The target was a DUF2383 domain-containing protein from Alphaproteobacteria.

Target sequence: MSNQSYTPDTAAADALETLHDRTVDVLAGFDTMVEKAEPEFLPLARRFQELHRRQSSEIAALLSVAGRSPGDDGTFMSTVNRAVVSLRAIFDKIDEDVIQQIESGEQNVIDAFDEAIAQPQPPEVATKLSELRQELVRLLEEARAATS

Starting nanobody, numbered sequentially rather than by an antibody scheme: QVQLQESGGGLVMTGGSLRLSCAVSGRSIGRYIIAWFRQAPGKEREFVSGMMYVFGFSYSADSVKDRFTISRDKTKNTVYLQMNSLKPEDTAVYYCAALRFSASTDELAAEEFQYWGQGTQVTVSS

Predicted starting complex, target first:
């Protein structure tokens, strides 16, 4: 990937911004899952978290070369616990419904990859996007297989 | 940054059904828990049902979990509350609210929610 900026197509740069936003959305969800999951769920949640943490950083680099600033990342301050409604009960086991929900959320990212790849990206950017997309697809296939 | 608009409230007989809608606008709504709260006259605002929007994981208060279902339509950026088997004690103003969640978020108390709709009245008559 070139380290120098270029004059990007507006739609292509907008698609990269959307992709970054969607990656950050799922990353925040997996950060929450890693924090709150029971032992059965934790290894899967960590794999997605680690993938999206790396991919969000790589996509942010593509945006910078395209002359854009990335949106909000997933970094947050700690909050005080108060036991009104607990999110922990959501993440106590892995079943078909949980995998479907993960796939549904990840489909937003895949759709954003597809839109970005469909735009007039520099060839090295298009290649990188395709590689990142495939990594996500493989992880989803592994997650589905592990719960069958 | 996020705007919320409820609709679908009204008058319904005991045992009836209503579906509330919360139209959400803003960037990256997948970063939010979208939740329904309600406030009956003379009572504090209470949590009804909520959803981690990006994945659709949801949770409902014990008092309504068998009768109310939260859902979403991602193409319309809309969250729904399907309320079945309504009782007079469900009478309240229902609010849609949004909380930008983080890994340390453990609580869904009303004072933690950052954005609120104007509310929609639900009245359940005998």
């Amino acid at each position: 990937m070139s380290n120098q900026s270029y004059t990007p197509d507006t739609a292509a740069a907008d698609a990269l911004e959307t992709l970054h936003d969607r990656t950050v959305d799922v990353l925040a969800g997996f950060d929450t899952m890693v924090e709150k999951a029971e032992p059965e769920f934790l290894p899967l949640a960590r794999r997605f978290q680690e993938l999206h943490r790396r991919q969000s950083s790589e996509i942010a680099a593509l945006l910078s070369v395209a002359g854009r600033s990335p949106g909000d990342d997933g970094t947050f301050m700690s909050t005080v616990n108060r036991a009104v409604v607990s999110l922990r009960a959501i993440f106590d086991k892995i079943d078909e419904d949980v995998i479907q929900q993960i796939e549904s959320g990840e489909q937003n990212v895949i759709d954003a990859f597809d839109e970005a790849i469909a735009q007039p990206q520099p060839p090295e950017v298009a290649t990188k996007l395709s590689e990142l997309r495939q990594e996500l697809v493989r992880l989803l296939e592994e997650a589905r297989a592990a719960t069958s | 940054q996020v705007q919320l608009q409820e609709s679908g409230g009204g008058l319904v007989m005991t045992g009836g059904s209503l579906r509330l809608s919360c139209a959400v606008s803003g960037r990256s709504i997948g970063r939010y828990i979208i939740a329904w709260f309600r406030q009956a006259p003379g009572k504090e605002r209470e949590f009804v049902s909520g959803m981690m929007y990006v994945f659709g994981f949801s949770y409902s208060a014990d008092s309504v979990k068998d009768r109310f279902t939260i859902s979403r339509d991602k193409t319309k950026n809309t969250v729904y509350l399907q309320m079945n088997s309504l009782k007079p004690e469900d009478t309240a103003v229902y609010y849609c609210a949004a909380l930008r969640f983080s890994a340390s978020t453990d609580e869904l108390a009303a004072e933690e929610f950052q954005y609120w709709g104007q509310g929609t009245q639900v009245t359940v008559s005998s």

All structures and effects on binding were computed, not measured.

## Mutant 1

The first mutant combined M52L in CDR2 with D106T, L108I and A109T in CDR3. M52 had rested on target T32, D106 had formed a salt bridge with target K36, and L108 and A109 had covered the target's V84, V85 and L87.

The change was predicted to hurt binding, and the starting design remained the current lead. No reliable pose emerged, so the loss could not be traced to any one contact.

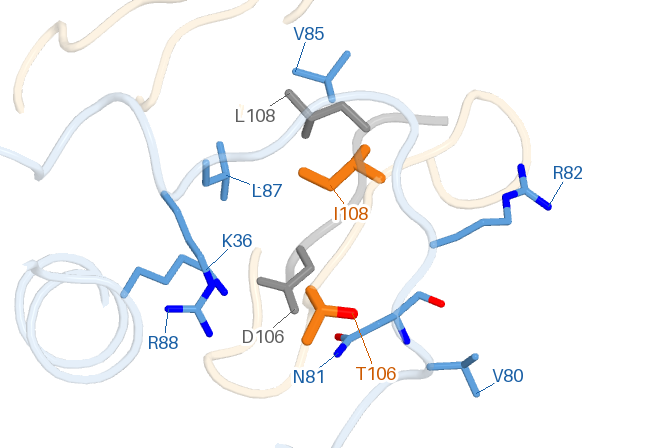
D106T and L108I near target K36, V85 and L87, with old side chains gray, new ones orange and target residues blue. Here and below, any dashes link polar atoms that lie close in one sampled model; the description keeps to bonds found in a majority of the models.

## Mutant 2

G30K and R31Y altered CDR1, and T105F altered CDR3. G30 had grazed target D25, R31 had lain against target V24, D25 and A28, and T105 had made a backbone hydrogen bond to target K36.

Modelled with the target, this mutant seemed a far weaker binder and was dropped. Its placement was uncertain, though three bulkier side chains may have been hard to accommodate.

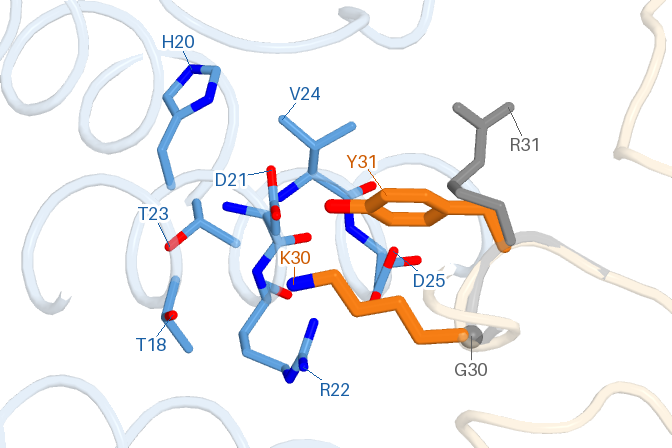
R31Y and G30K overlaid on the earlier pose, near target D21, V24 and D25.

## Mutant 3

Two CDR3 replacements, F101V and D106N, removed a ring lying on target A28, G29 and T32 and the charge paired with target K36.

Afterwards, the predicted affinity was higher, and this mutant became the current lead. V101 retained target A28, while N106 only brushed target K36 and V84 to S86. Elsewhere, binder M52 reached target G29, and binder R31 gained a salt bridge to target D25. The smaller valine may have let neighboring loops settle, and the salt bridge from position 106 appeared dispensable.

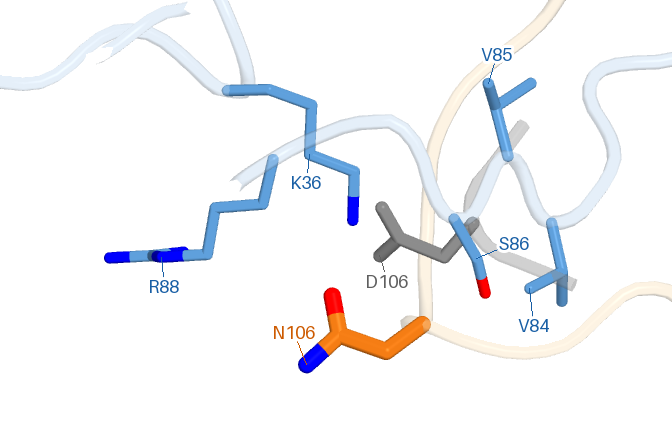
D106N beside target K36, V84, V85 and S86.

## Mutant 4

L99F, R100V and E107Y all fell in CDR3. L99 had contacted target A83, R100 had paired with target D72, and E107 had skimmed target V84.

Against the current lead, the mutant was predicted to bind more weakly, and it was set aside. The pose shifted: F99 found no stable partner, V100 just reached target F76, and Y107 only grazed target V84 to S86. Defined contacts had apparently been traded for marginal ones.

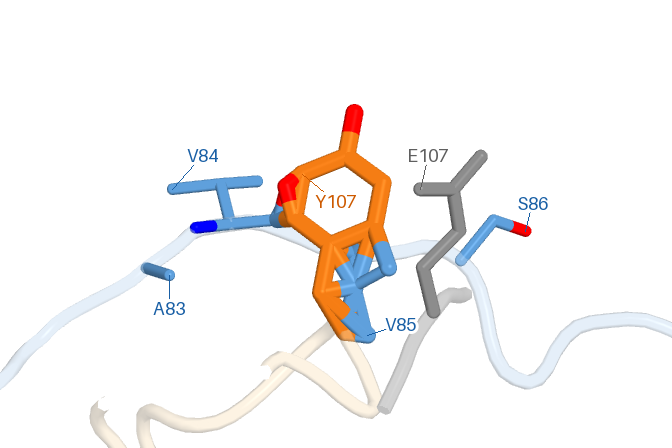
E107Y alongside target A83 to S86.

## Mutant 5

Y59D in CDR2 accompanied L99P, V101Y and S104Y in CDR3. Y59 had lightly touched target S86 and L87, L99 had rested on target A83, V101 on target A28, and S104 had skirted target A83 and V85.

There was reason to expect stronger binding, and all four replacements entered the current lead. D59 lay against target L87 and formed a salt bridge and hydrogen bond with target R88. P99 and Y104 met target V84, Y104 bonded backbone to backbone with target V85, and Y101 reached target T75. Binder S28 also engaged target D21. Together these gains presumably outweighed the loss of binder R100's salt bridge.

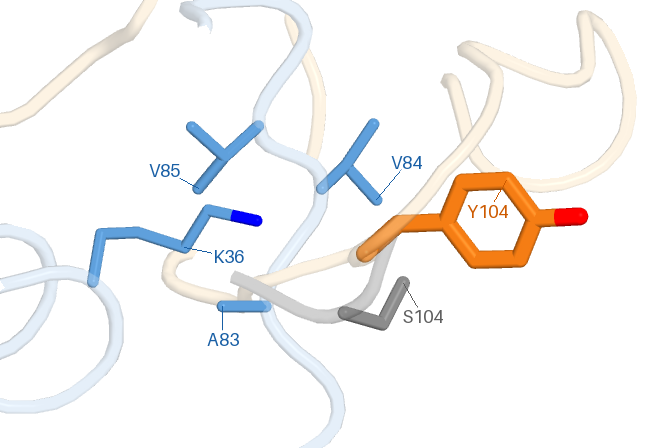
S104Y near target K36, A83, V84 and V85.

## Mutant 6

I33R put a charge in CDR1 where isoleucine had contacted target V85. Y104F removed the hydroxyl from the tyrosine lying on target V84.

The change was computed to weaken binding and was not kept. R33 hydrogen-bonded to target T32 instead, while F104 only brushed target T32 and V84 and lost the backbone bond to target V85. A looser hold on this target loop was a plausible cause.

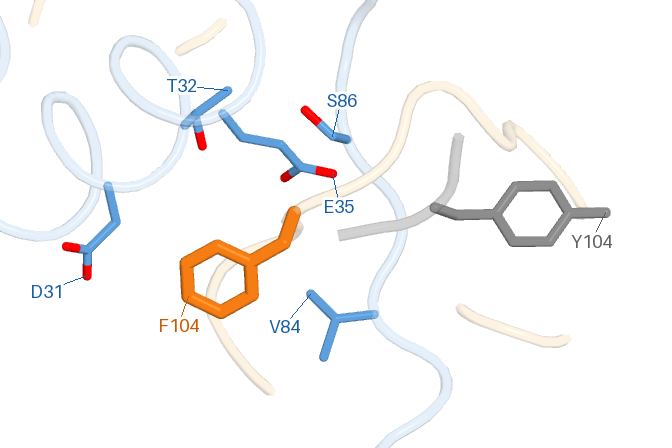
Y104F among target D31, T32, E35 and V84.

## Mutant 7

F57L shrank a CDR2 residue nestled among target M33, I90, F91, V98 and Q101. Y104D replaced the ring on target V84 with a short acid.

In the modelled complex, this mutant appeared the weaker binder, so the current lead stood. L57 retained only target I90 and Q101. D104 paired with target R82, but the pose shifted and the salt bridges to target R88 disappeared. Leucine probably underfilled the largely hydrophobic pocket, although Y104D may have contributed.

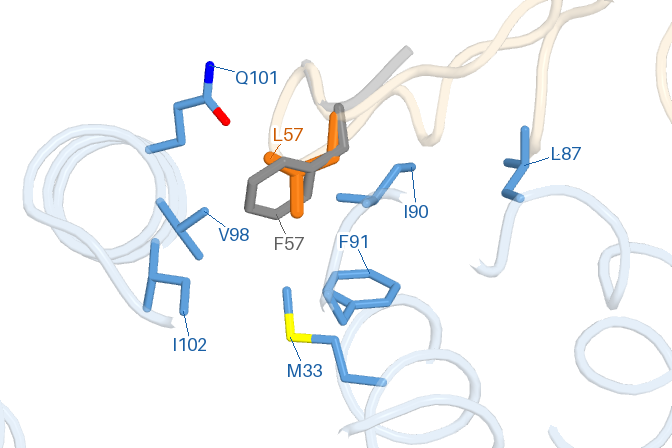
F57L facing target M33, I90, F91, V98 and Q101.

## Mutant 8

Y101R, Y104R, L108Y and F113G remodelled CDR3. Y101 had contacted target T75, Y104 target V84 and V85, and L108 target V85 and S86; F113 had no consistent partner.

After these replacements, the predicted affinity was about the same, and the current lead was retained. In a shifted pose, R101 met target D31, while R104 and G113 made no lasting contact. Y108 hydrogen-bonded to target T32 and took over the backbone bond to target V85, suggesting that one part of CDR3 could compensate for another.

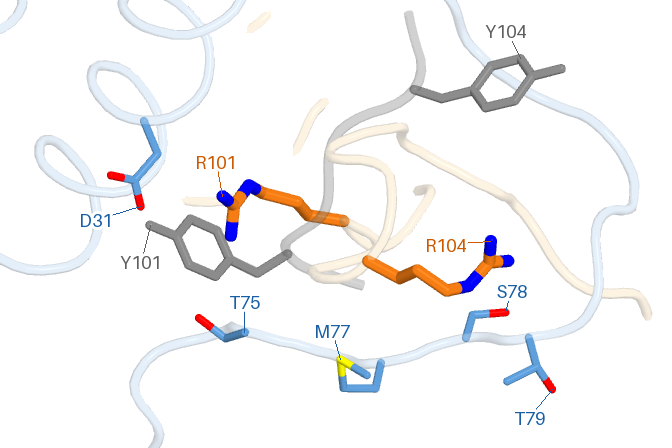
Y104R and Y101R near target D31, T75 and M77.

## Mutant 9

S28Q, F55R and S102K touched all three CDRs. S28 had hydrogen-bonded to target D21 and D25, and S102 had grazed target N81 and R82. F55 had sat among target V26, G29, F30, M33, I102 and G105.

Compared with the current lead, far weaker binding was predicted, and the mutant was discarded. It gave no dependable pose. Burying arginine in a nonpolar pocket would be costly, making F55R a likely but unproven cause.

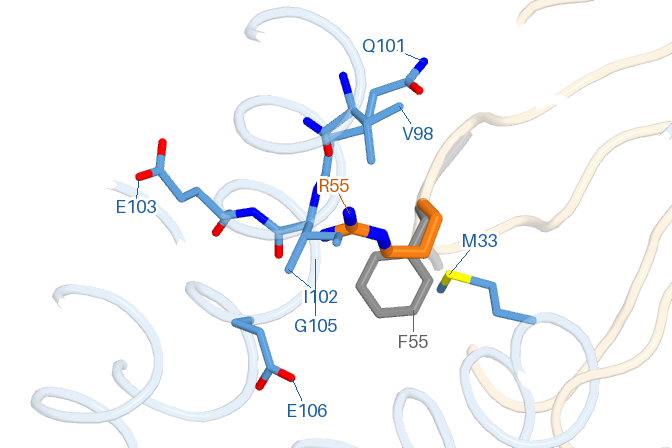
F55R overlaid on the earlier pose, near target M33, I102 and G105.

## Mutant 10

The replacements were G30N, I33E, S58M and Y101F. G30 and S58 had lain just within reach of target D25 and L87, respectively; I33 had rested on target V85, and Y101 on target T75.

Binding was expected to be much weaker, and none was retained. N30 met target D25, E33 contacted target V84 and the V85 backbone, M58 stayed peripheral, and F101 moved to target N81. Binder R27 and S28, however, lost bonds to target D21. Losing that CDR1 anchor may have mattered more than the new contacts.

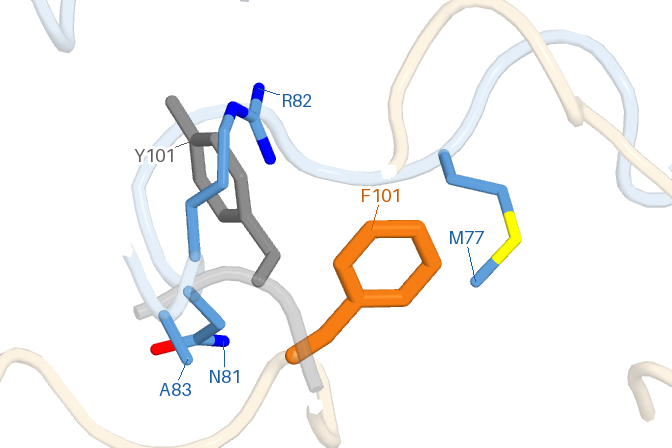
Y101F beside target M77, N81, R82 and A83.

## Mutant 11

R27Y and R31M removed two positive charges from CDR1. R27 had paired with target D21, while R31 had paired with target D72 and contacted target V24 and D25.

The change was predicted to hurt binding severely, leaving the current lead in place. Y27 had no stable contact, M31 merely lay against target D25, and the intervening S28 lost its hydrogen bonds. Neutral side chains seemed poor partners for this aspartate-rich surface.

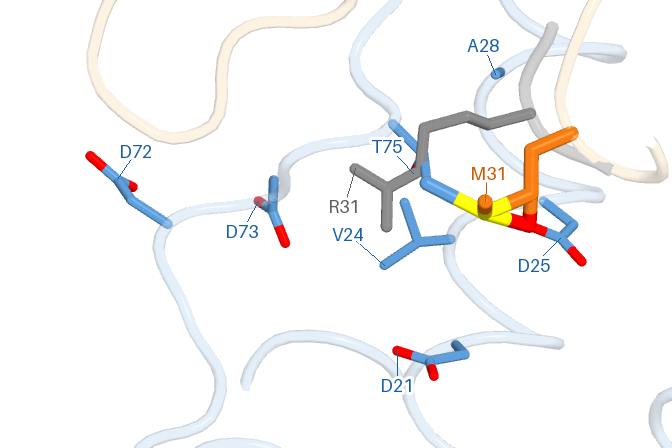
R31M near target D21, V24, D25 and D72.

## Mutant 12

F57N was paired with R100Y. F57 had filled the pocket around target M33, I90 and V98, whereas R100 no longer had a regular partner.

When modelled, the mutant looked a much weaker binder and was not pursued. N57 kept target I90 and F91 but lost M33, V98 and Q101, and Y100 remained unengaged. This pointed mainly to the small, polar asparagine being a poor substitute for the ring.

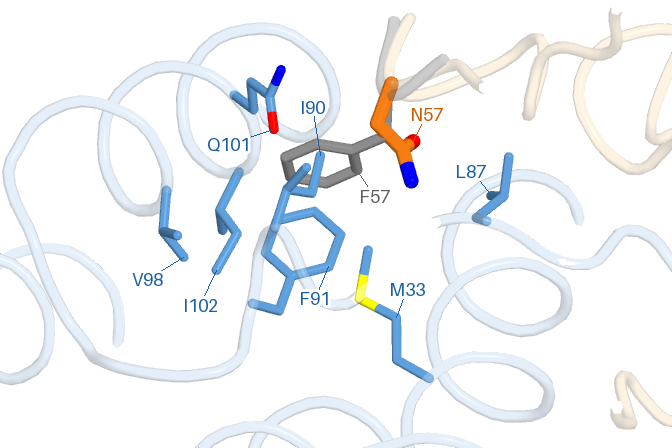
F57N facing target M33, I90, F91 and V98.

## Mutant 13

R27E and S28L replaced the CDR1 residues holding target D21 and D25. F55W enlarged the ring lying against target V26, G29 and G105.

With these replacements, computed affinity fell sharply, and the current lead was unchanged. No trustworthy pose was obtained. Glutamate could have repelled the aspartates, leucine lacked serine's hydroxyl, and tryptophan may have crowded the pocket, but these effects could not be separated.

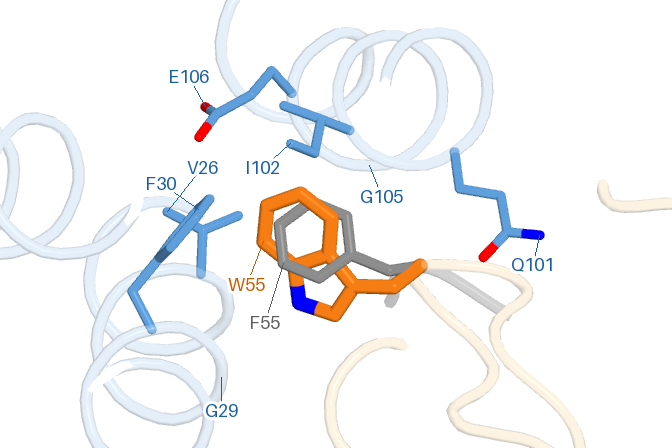
F55W overlaid on the earlier pose, near target V26, G29, F30 and G105.

## Mutant 14

D59Y restored the original tyrosine, accompanied by E112D and F113Y in CDR3. D59 had contacted target L87 and paired with target R88, E112 had touched target V84, and F113 had remained unengaged.

Set against the current lead, this mutant was predicted to bind more tightly, and it took over. Y59 covered target S86 and L87, while D112 and Y113 made no persistent contact. As the pose shifted, binder M52 reached target F91, S102 hydrogen-bonded to target T32, and A103 met target D31. Better overall seating seemingly outweighed the lost salt bridges to target R88.

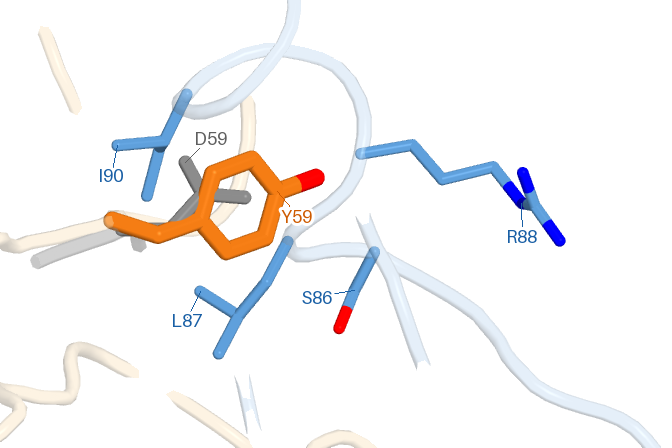
D59Y beside target S86, L87, R88 and I90.

## Mutant 15

F57V and Y59V shortened two CDR2 aromatics, the first in the pocket around target M33 and V98, the second on target S86 and L87.

There was reason to expect far weaker binding, and neither replacement was kept. V57 lost target M33 and V98, V59 retained only target L87, and binder S102 lost its bond to target T32. Hydrophobicity without sufficient reach was apparently not enough.

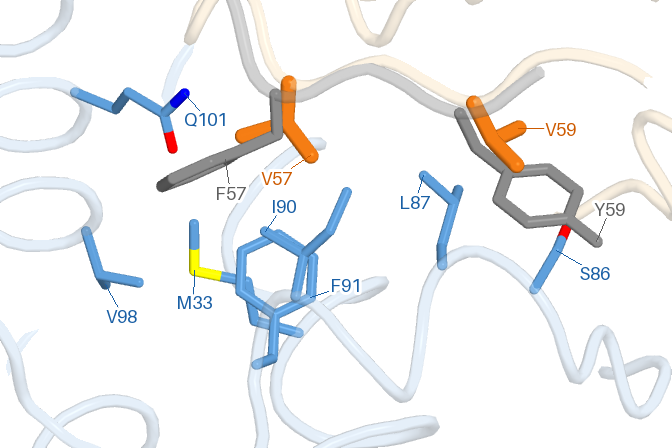
F57V and Y59V near target M33, L87, I90 and V98.

## What the target wanted

Mutant 14 was the best design overall, with a confidently modelled interface and far stronger predicted binding than the start. Its net replacements were L99P, F101Y, S104Y, D106N, E112D and F113Y, all in CDR3.

Final sequence: QVQLQESGGGLVMTGGSLRLSCAVSGRSIGRYIIAWFRQAPGKEREFVSGMMYVFGFSYSADSVKDRFTISRDKTKNTVYLQMNSLKPEDTAVYYCAAPRYSAYTNELAAEDYQYWGQGTQVTVSS

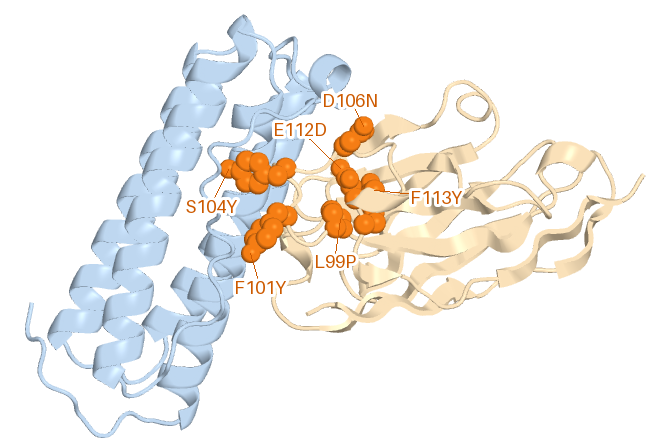
The final complex, with the target pale blue, the binder pale orange and side chains differing from the start as orange spheres.

The predictions favored phenylalanines at binder positions 55 and 57, filling the largely nonpolar surface around target V26, F30, M33, I90, F91, V98 and I102, with M52 and V54 alongside. In CDR1, they favored positively charged R27 and R31 and hydrogen-bonding S28 against target D21, D25 and D72.

CDR3 was more adaptable. In the final model, binder Y101 and Y104 flanked target F76, S102 and A103 hydrogen-bonded to target T32, and E107 paired with target K36. Binder position 59 accommodated either tyrosine on target L87 or aspartate paired with target R88.

Because replacements always came in groups, individual effects remained inferences. The predictions nevertheless argued against shrinking F57, charging or enlarging F55, placing a charge at binder position 33, or removing the CDR1 arginines.